# Mutating a minibinder against SsrA-binding protein

The target was SsrA-binding protein from Planctomycetes bacterium Pla133.

Target sequence: MRGRISSTAMADSPRLRRPIATNRRAKHDYLFLEEFEAGIALLGTEVKSLRAGRASIQEAYALVKHDGVTLIGANIPEYPQAGPKMNHEPTRARRLLLHRKEIERLFKKVREKGVTLVPLELLFDGHLVKCRLALARGKKLHDKRSSEREKEAKRDMARAMGRRR

Starting binder sequence: SEEERRLEGEIDNAEFVLQQLKLAYDHLSERLKELLADGDADPANIRRTIQFIQSLARMIAETIAELPELKRQLAAV

Modelled complex:
Amino acid sequence: MRGRISSTAMADSPRLRRPIATNRRAKHDYLFLEEFEAGIALLGTEVKSLRAGRASIQEAYALVKHDGVTLIGANIPEYPQAGPKMNHEPTRARRLLLHRKEIERLFKKVREKGVTLVPLELLFDGHLVKCRLALARGKKLHDKRSSEREKEAKRDMARAMGRRR
Amino acid sequence: SEEERRLEGEIDNAEFVLQQLKLAYDHLSERLKELLADGDADPANIRRTIQFIQSLARMIAETIAELPELKRQLAAV
């Protein structure tokens, strides 16, 4: 171990990676094209809340810009011991920490039709909070819309071709 | 021309953010329909879903409002 560590703690350390929150709906709603992991910039009260409580990422998405990726819609509840003035906003937007090369690659990939970036999991990796992400394409919403448009087109075509019923 | 390239990048970024927000809005709107049709859905989940749909709508509106000004600035370069 390299810096300040307890030798006994390293030998007997709890598991280094443990889940905080899982997006259980994601595999039902999306086809995953790629999966990867990012850091996440958090406030002190958010880290404390994650250690003590729960988070929700089922309504969350990641927005990709030229200069960064932002997690929106994630809920990290207030840390009750900090009080309202010292707490964070539970659903504030949060920066995801990725290398520039990864951001540039993601920016190209999410331009593809129907491709989005969604969080799969928040977890502790040692002392740090990490977010697993997926490049994904909607399968349930896409399939439903395609089917409904096809049905509407067939009805319009039948009407135009003199099928008056 | 550095200004021209900068503005083109900002417009591209805004249009692309808008695309991503619309995909999220559509996905979450379908989720809300499923929750409302489910007789056992947790009311807290329904409330959170509605609240975030409203947030996505605001983000979409803000992004749409940004684009005309950026395009005017580009045309003036």
């Amino acid at each position: 171990m390299r810096g300040r560590i307890s030798s006994t703690a390293m030998a007997d350390s709890p598991r280094l990676r443990r889940p905080i929150a899982t997006n259980r709906r994601a595999k039902h709603d999306y086809l995953f094209l790629e999966e990867f992991e990012a850091g996440i910039a958090l406030l002190g009260t958010e880290v404390k809340s994650l250690r003590a409580g729960r988070a929700s990422i089922q309504e969350a998405y990641a927005l990709v810009k030229h200069d960064g990726v932002t997690l929106i819609g994630a809920n990290i509840p207030e840390y009750p011991q900090a009080g309202p003035k010292m707490n964070h906003e539970p659903t504030r937007a949060r920066r995801l920490l990725l290398h520039r090369k990864e951001i540039e690659r993601l920016f190209k990939k999410v331009r593809e039709k129907g491709v989005t970036l969604v969080p799969l999991e928040l977890l502790f990796d040692g002392h740090l909070v990490k977010c697993r992400l997926a490049l994904a394409r909607g399968k349930k919403l896409h399939d439903k819309r395609s089917s409904e448009r096809e049905k509407e087109a067939k009805r319009d075509m039948a009407r135009a071709m003199g099928r008056r019923r | 021309s550095e200004e021209e390239r900068r503005l083109e990048g900002e417009i591209d970024n805004a249009e692309f953010v808008l695309q991503q927000l619309k995909l999220a809005y559509d996905h979450l709107s379908e989720r809300l329909k499923e929750l409302l049709a489910d007789g056992d859905a947790d009311p807290a989940n329904i409330r959170r879903t509605i609240q975030f749909i409203q947030s996505l709508a605001r983000m979409i509106a803000e992004t749409i409002a940004e684009l005309p000004e950026l395009k005017r600035q580009l045309a003036a370069v």

All structures and outcomes described here were computed, and none was measured in an experiment.

## Trial 1: His27Val

The mutation His27Val, in the binder's first helix, gave a far poorer predicted binder than the starting design, which served as the template. His27 had lain against target Asp29, Tyr30 and Tyr61 and hydrogen bonded to each. With valine, the complex could not be modelled reliably. A short, nonpolar side chain cannot supply those bonds, which probably explained the loss. The template was unchanged.

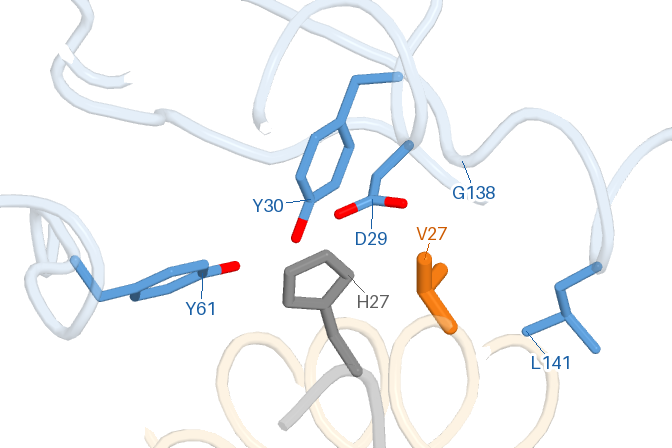
His27Val near target Asp29, Tyr30 and Tyr61, with the old side chain in gray, the new one in orange and target residues in blue. Dashes in these pictures mark polar contacts in a single prediction; the text follows the consensus of the predictions, so the two can differ.

## Trial 2: Asn45Gln

Asn45Gln, in the second helix, was predicted to improve binding. The asparagine had made no lasting contact, whereas glutamine, longer by a methylene group, hydrogen bonded to target Gln58. Nearby, binder Arg48 gained a hydrogen bond to target Ser56 and settled against Ser56 and Glu59, although binder Asn13 lost contact with target Lys65. The extra reach may have helped secure the second helix to this polar loop. This design became the template.

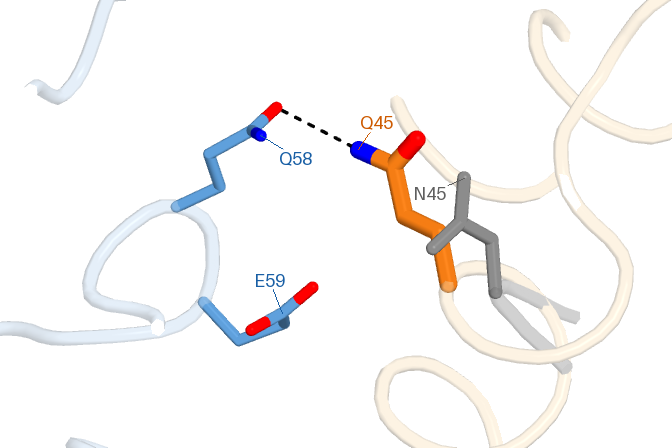
Asn45Gln beside target Gln58 and Glu59.

## Trial 3: Leu21Ala and Arg48Pro

With Leu21Ala and Arg48Pro, the design was predicted to bind much more weakly. Leu21, in the first helix, had rested on target Leu63, which alanine only grazed. Proline gave up all of Arg48's contacts with target Ser56, Glu59 and Asn75, including a salt bridge to Glu59. The binder shifted, forming some new contacts but losing the bond from its Gln45 to target Gln58. Proline tends to disrupt helices, but either mutation could have been responsible, and both were dropped.

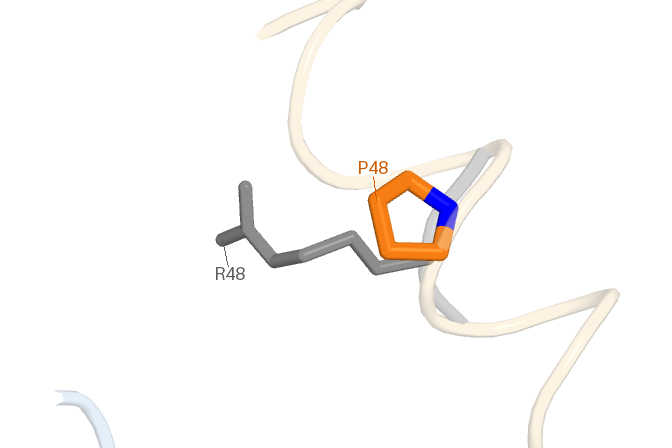
Arg48Pro, with the old binder laid onto the new pose and no target residue close enough to draw.

## Trial 4: His27Arg

His27Arg was predicted to impair binding severely. Arginine kept the hydrogen bonds and packing with target Tyr30 and Tyr61 and formed a salt bridge with Asp29. Farther along the helix, binder Asp12 and Asn13 lost contacts with target His66, and binder Phe16 with target Val64. The local contacts did not explain the result, though the longer side chain may have disturbed how the helix sat. His27 was retained.

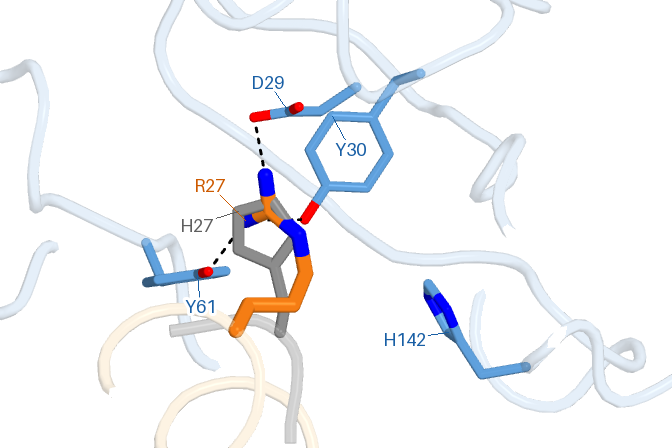
His27Arg among target Asp29, Tyr30 and Tyr61.

## Trial 5: His27Tyr and Arg31Gln

Combining His27Tyr with Arg31Gln produced a much poorer predicted binder. Arg31, a turn beyond His27, had lain against target Arg25 despite their shared positive charge. No dependable arrangement of the complex emerged, so the new contacts could not be read. Tyrosine may have been too bulky for the histidine's site, but its effect was not separated from that of the glutamine. Neither was kept.

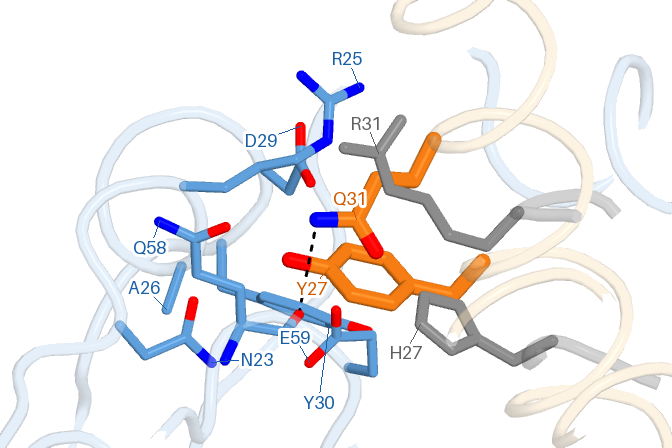
His27Tyr and Arg31Gln near target Arg25, Asp29 and Tyr30.

## Trial 6: Val17Tyr and Gln19Glu

Val17Tyr and Gln19Glu, both in the first helix, were together predicted to impair binding greatly. Tyrosine kept the valine's contact with target Lys65 and also reached Leu63. Gln19 had hydrogen bonded to the backbone of target Val110, while glutamate, which cannot donate a hydrogen bond when charged, found no stable partner. The same contacts with target His66 and Val64 disappeared as in trial 4. Crowding at position 17 or the new charge at 19 could have been the cause. The template stood.

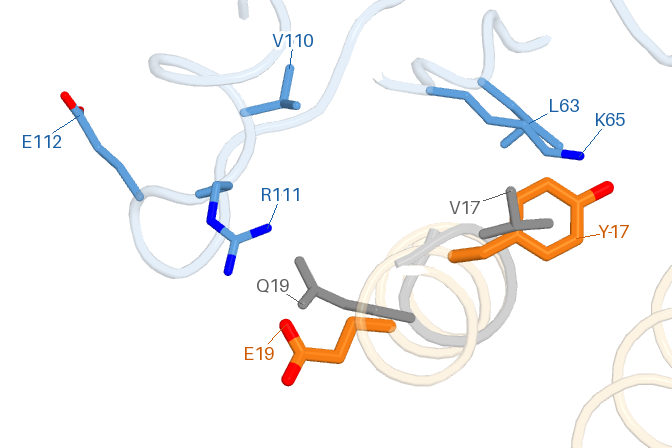
Val17Tyr and Gln19Glu with target Leu63, Lys65 and Val110.

## Trial 7: Gln20Phe, Arg31Gln and Gln45His

The design carrying Gln20Phe, Arg31Gln and Gln45His was predicted to bind far more weakly. Gln20, in the middle of the first helix, had touched target Leu63, Val64 and Val110 and hydrogen bonded to the Val64 backbone. Phenylalanine lost that bond and lay against target Tyr61 and Leu63. Gln31 stayed against target Arg25, and His45 bonded to target Glu59 in place of Gln58. The contacts with target His66 and Val64 lost in trial 4 vanished again. The phenyl ring may have fitted poorly, but no mutation could be singled out, and all were discarded.

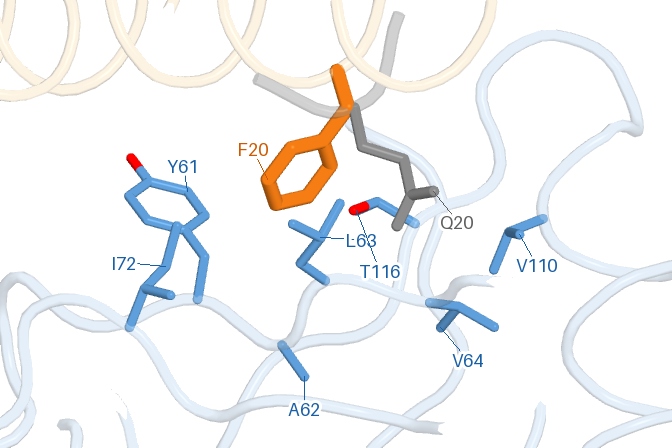
Gln20Phe near target Tyr61, Leu63, Val64 and Val110.

## Trial 8: Ile46Thr and Phe52Met

Ile46Thr with Phe52Met, both in the second helix, made a better predicted binder. Position 46 had no consistent target contact before or after. Phe52 had packed against target Tyr61, Ile72 and Gly73, and methionine kept Ile72 and Gly73 while exchanging Tyr61 for Glu59. A flexible hydrophobic chain may have suited this surface better than a rigid ring, although an indirect contribution from the threonine remained possible. Both entered the template.

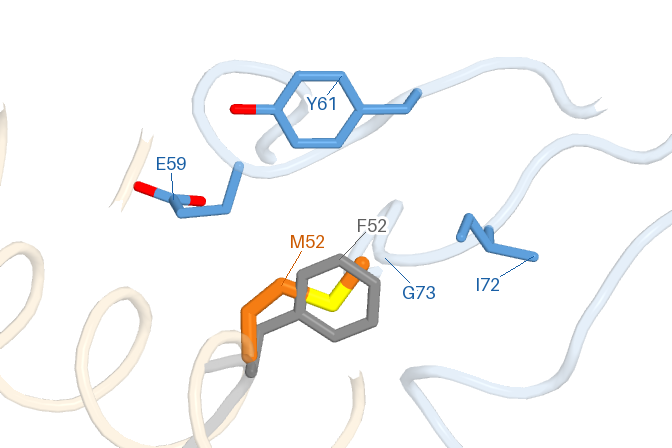
Phe52Met with target Glu59, Tyr61, Ile72 and Gly73.

## Trial 9: Phe16Val, Glu66Asp and Pro68Ala

After Phe16Val, Glu66Asp and Pro68Ala, the design was predicted to bind more tightly. Phe16 had touched target Val64, Phe107, Val110 and Arg111, and valine retained only Phe107 and Arg111. Meanwhile, binder Asn13 gained packing against target Phe107, and binder Val17 against target Leu63. Positions 66 and 68, in the second helix, made no regular target contact in either design. The smaller residue at 16 may have let its neighbors approach, or removing the proline may have steadied the helix. All were carried forward.

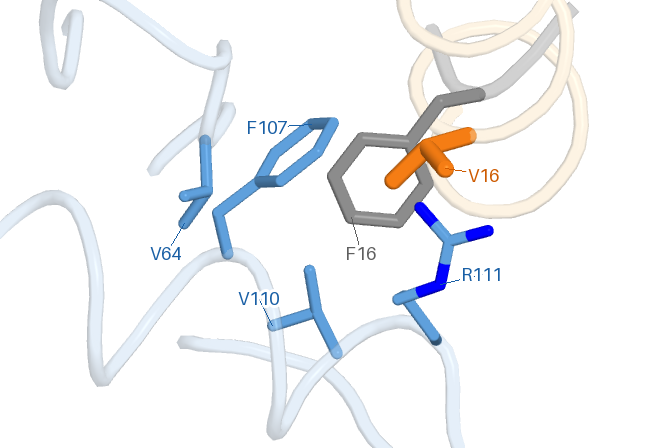
Phe16Val near target Val64, Phe107, Val110 and Arg111.

## Trial 10: Leu21Tyr and Arg31Asp

Leu21Tyr and Arg31Asp yielded a poorer predicted binder. Tyrosine kept target Leu63 and reached Ile72, while binder Met59 lost its own contact with Ile72, and binder Asn13 left target Phe107. Aspartate replaced the like-charge pairing at target Arg25 with salt bridges to Arg25 and Lys140, but sat close to the negative Asp29. That repulsion, or crowding by the tyrosine, may have outweighed the new bridges. The pair was set aside.

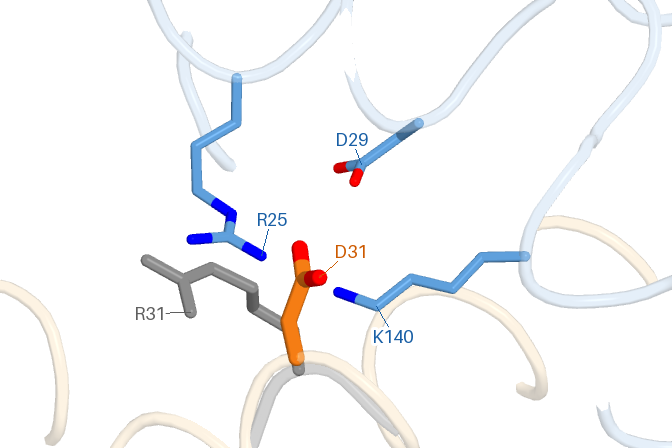
Arg31Asp among target Arg25, Asp29 and Lys140.

## Trial 11: Gln19His

Gln19His left predicted binding about the same. The hydrogen bond to the target Val110 backbone was lost, and histidine only brushed Val110, Arg111, Glu112 and Gly114. That bond therefore seemed dispensable, and its loss alone was unlikely to explain trial 6. The template kept Gln19.

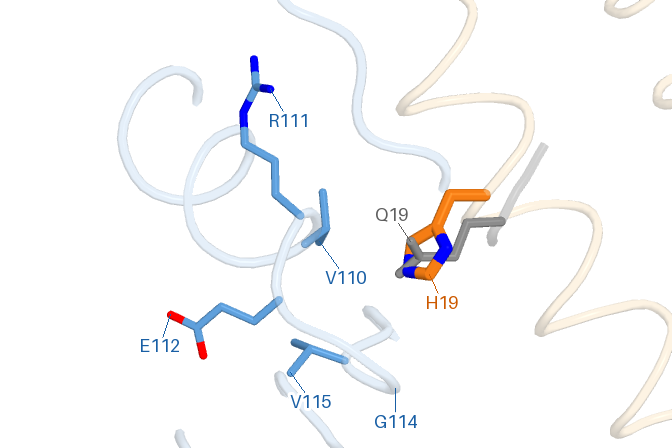
Gln19His beside target Val110, Arg111, Glu112 and Gly114.

## Trial 12: Leu23Arg and Glu34Ser

Leu23Arg and Glu34Ser, in the first helix, made no clear difference to predicted binding. Arginine preserved the leucine's contact with target Gly114 and added hydrogen bonds to the backbone of Val110, Glu112 and Val115, while binder Gln19 lost its bond to Val110. Serine gave up Glu34's salt bridge to target Arg25, and binder Arg31 gained bonds to target Asp29 and the Gln58 backbone. Gains and losses may have cancelled, and neither mutation was adopted.

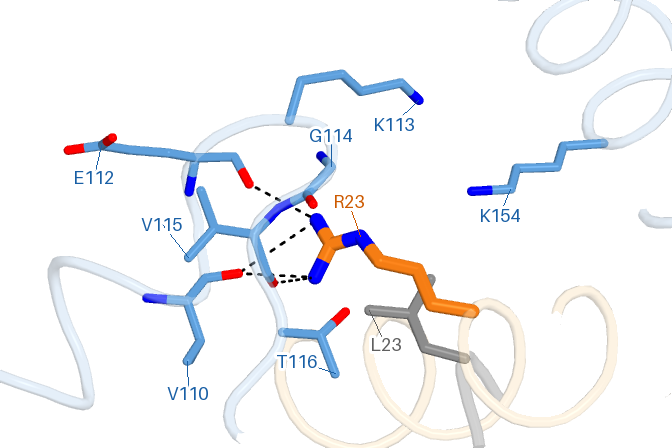
Leu23Arg near target Val110, Glu112, Gly114 and Val115.

## Trial 13: His27Gln, Arg31Lys and Glu34Thr

With His27Gln, Arg31Lys and Glu34Thr, predicted binding was essentially unchanged. Glutamine kept the hydrogen bonds and packing with target Tyr30 and Tyr61 but lost Asp29. Lys31 left target Arg25 and bonded to the Gln58 backbone, and Thr34 lost the Arg25 salt bridge, only skimming target Lys140. Glutamine resembles histidine in reach and hydrogen bonding, which may be why it was tolerated where valine and arginine were not, though the accompanying mutations could have compensated. The template did not change.

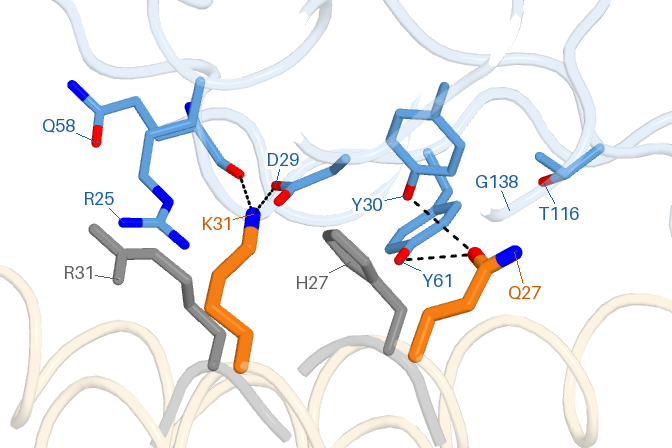
His27Gln and Arg31Lys near target Arg25, Asp29, Tyr30, Gln58 and Tyr61.

## Trial 14: Asp12Leu and Gln20Ser

Asp12Leu with Gln20Ser was predicted to bind about as well as the template. Near the start of the first helix, leucine traded a salt bridge with target Arg111 for packing against Phe107 and Arg111. Serine lost the bond to the target Val64 backbone and made only glancing contact with Leu63 and Thr116. Either Gln20 was not essential or gains elsewhere offset its loss. Neither mutation was carried forward.

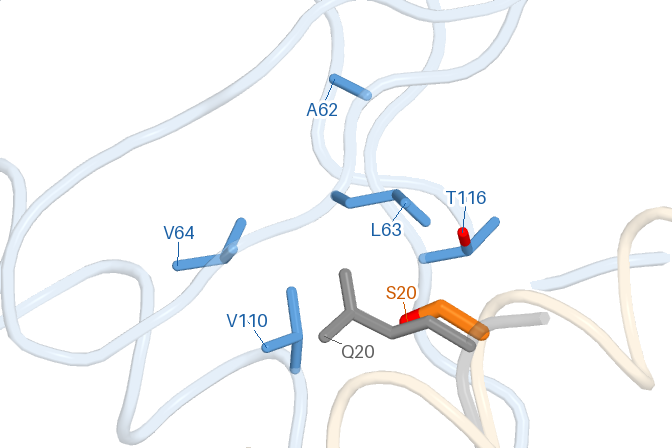
Gln20Ser near target Leu63, Val64, Val110 and Thr116.

## Trial 15: Ala61Gly

Ala61Gly had no appreciable effect on predicted binding. Neither residue at this position in the second helix engaged the target, which probably explained the tolerance, although binder Asn13 lost its contact with target Phe107. Ala61 was retained.

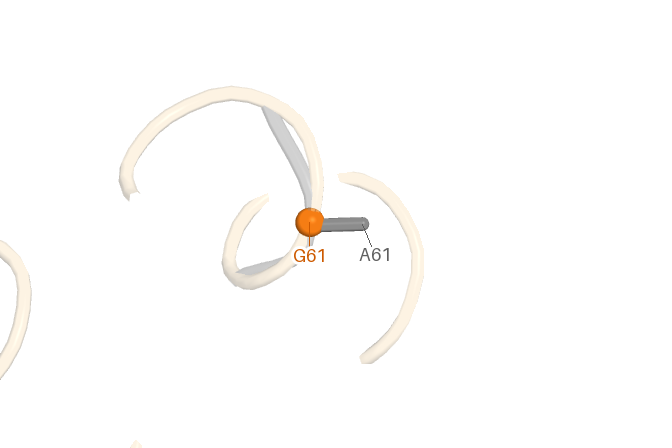
Ala61Gly, with no target residue close enough to draw.

## The final design and what the target wants

The best design came from trial 9 and carried Phe16Val, Asn45Gln, Ile46Thr, Phe52Met, Glu66Asp and Pro68Ala. It was a far better predicted binder than the starting design, and its interface was modelled with confidence.

Final sequence: SEEERRLEGEIDNAEVVLQQLKLAYDHLSERLKELLADGDADPAQTRRTIQMIQSLARMIAETIADLAELKRQLAAV

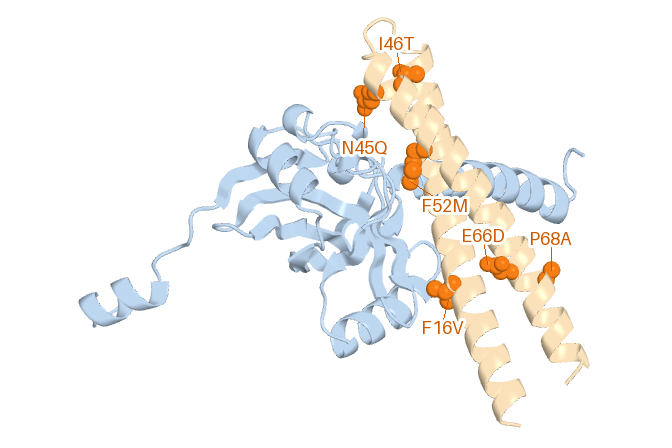
The final complex, with the target in pale blue, the binder in pale orange and side chains that differ from the start as orange spheres.

The predictions favored a medium-sized, hydrogen-bonding side chain at binder position 27, facing target Tyr30 and Tyr61. Histidine also engaged target Asp29, and glutamine was tolerated in combination. Along the same helix, they favored modest hydrophobic residues: Val16 against target Phe107 and Arg111, and Val17 and Leu21 against target Leu63. On the second helix, Gln45 reaching target Gln58 was the only improvement isolated to a single mutation. It was accompanied by Arg48, paired with target Ser56 and Glu59, and the flexible Met52 over target Ile72 and Gly73. Binder positions 12, 19, 23 and 34 appeared more permissive.

The predictions argued most directly against valine or arginine at position 27. Aromatic replacements at 17, 20, 21 and 27, alanine at 21 and proline at 48 also appeared only in poorer predicted binders, though always alongside other mutations. Overall, the predictions favored side chains that fitted the available space, and extra salt bridges or hydrogen bonds did not reliably help.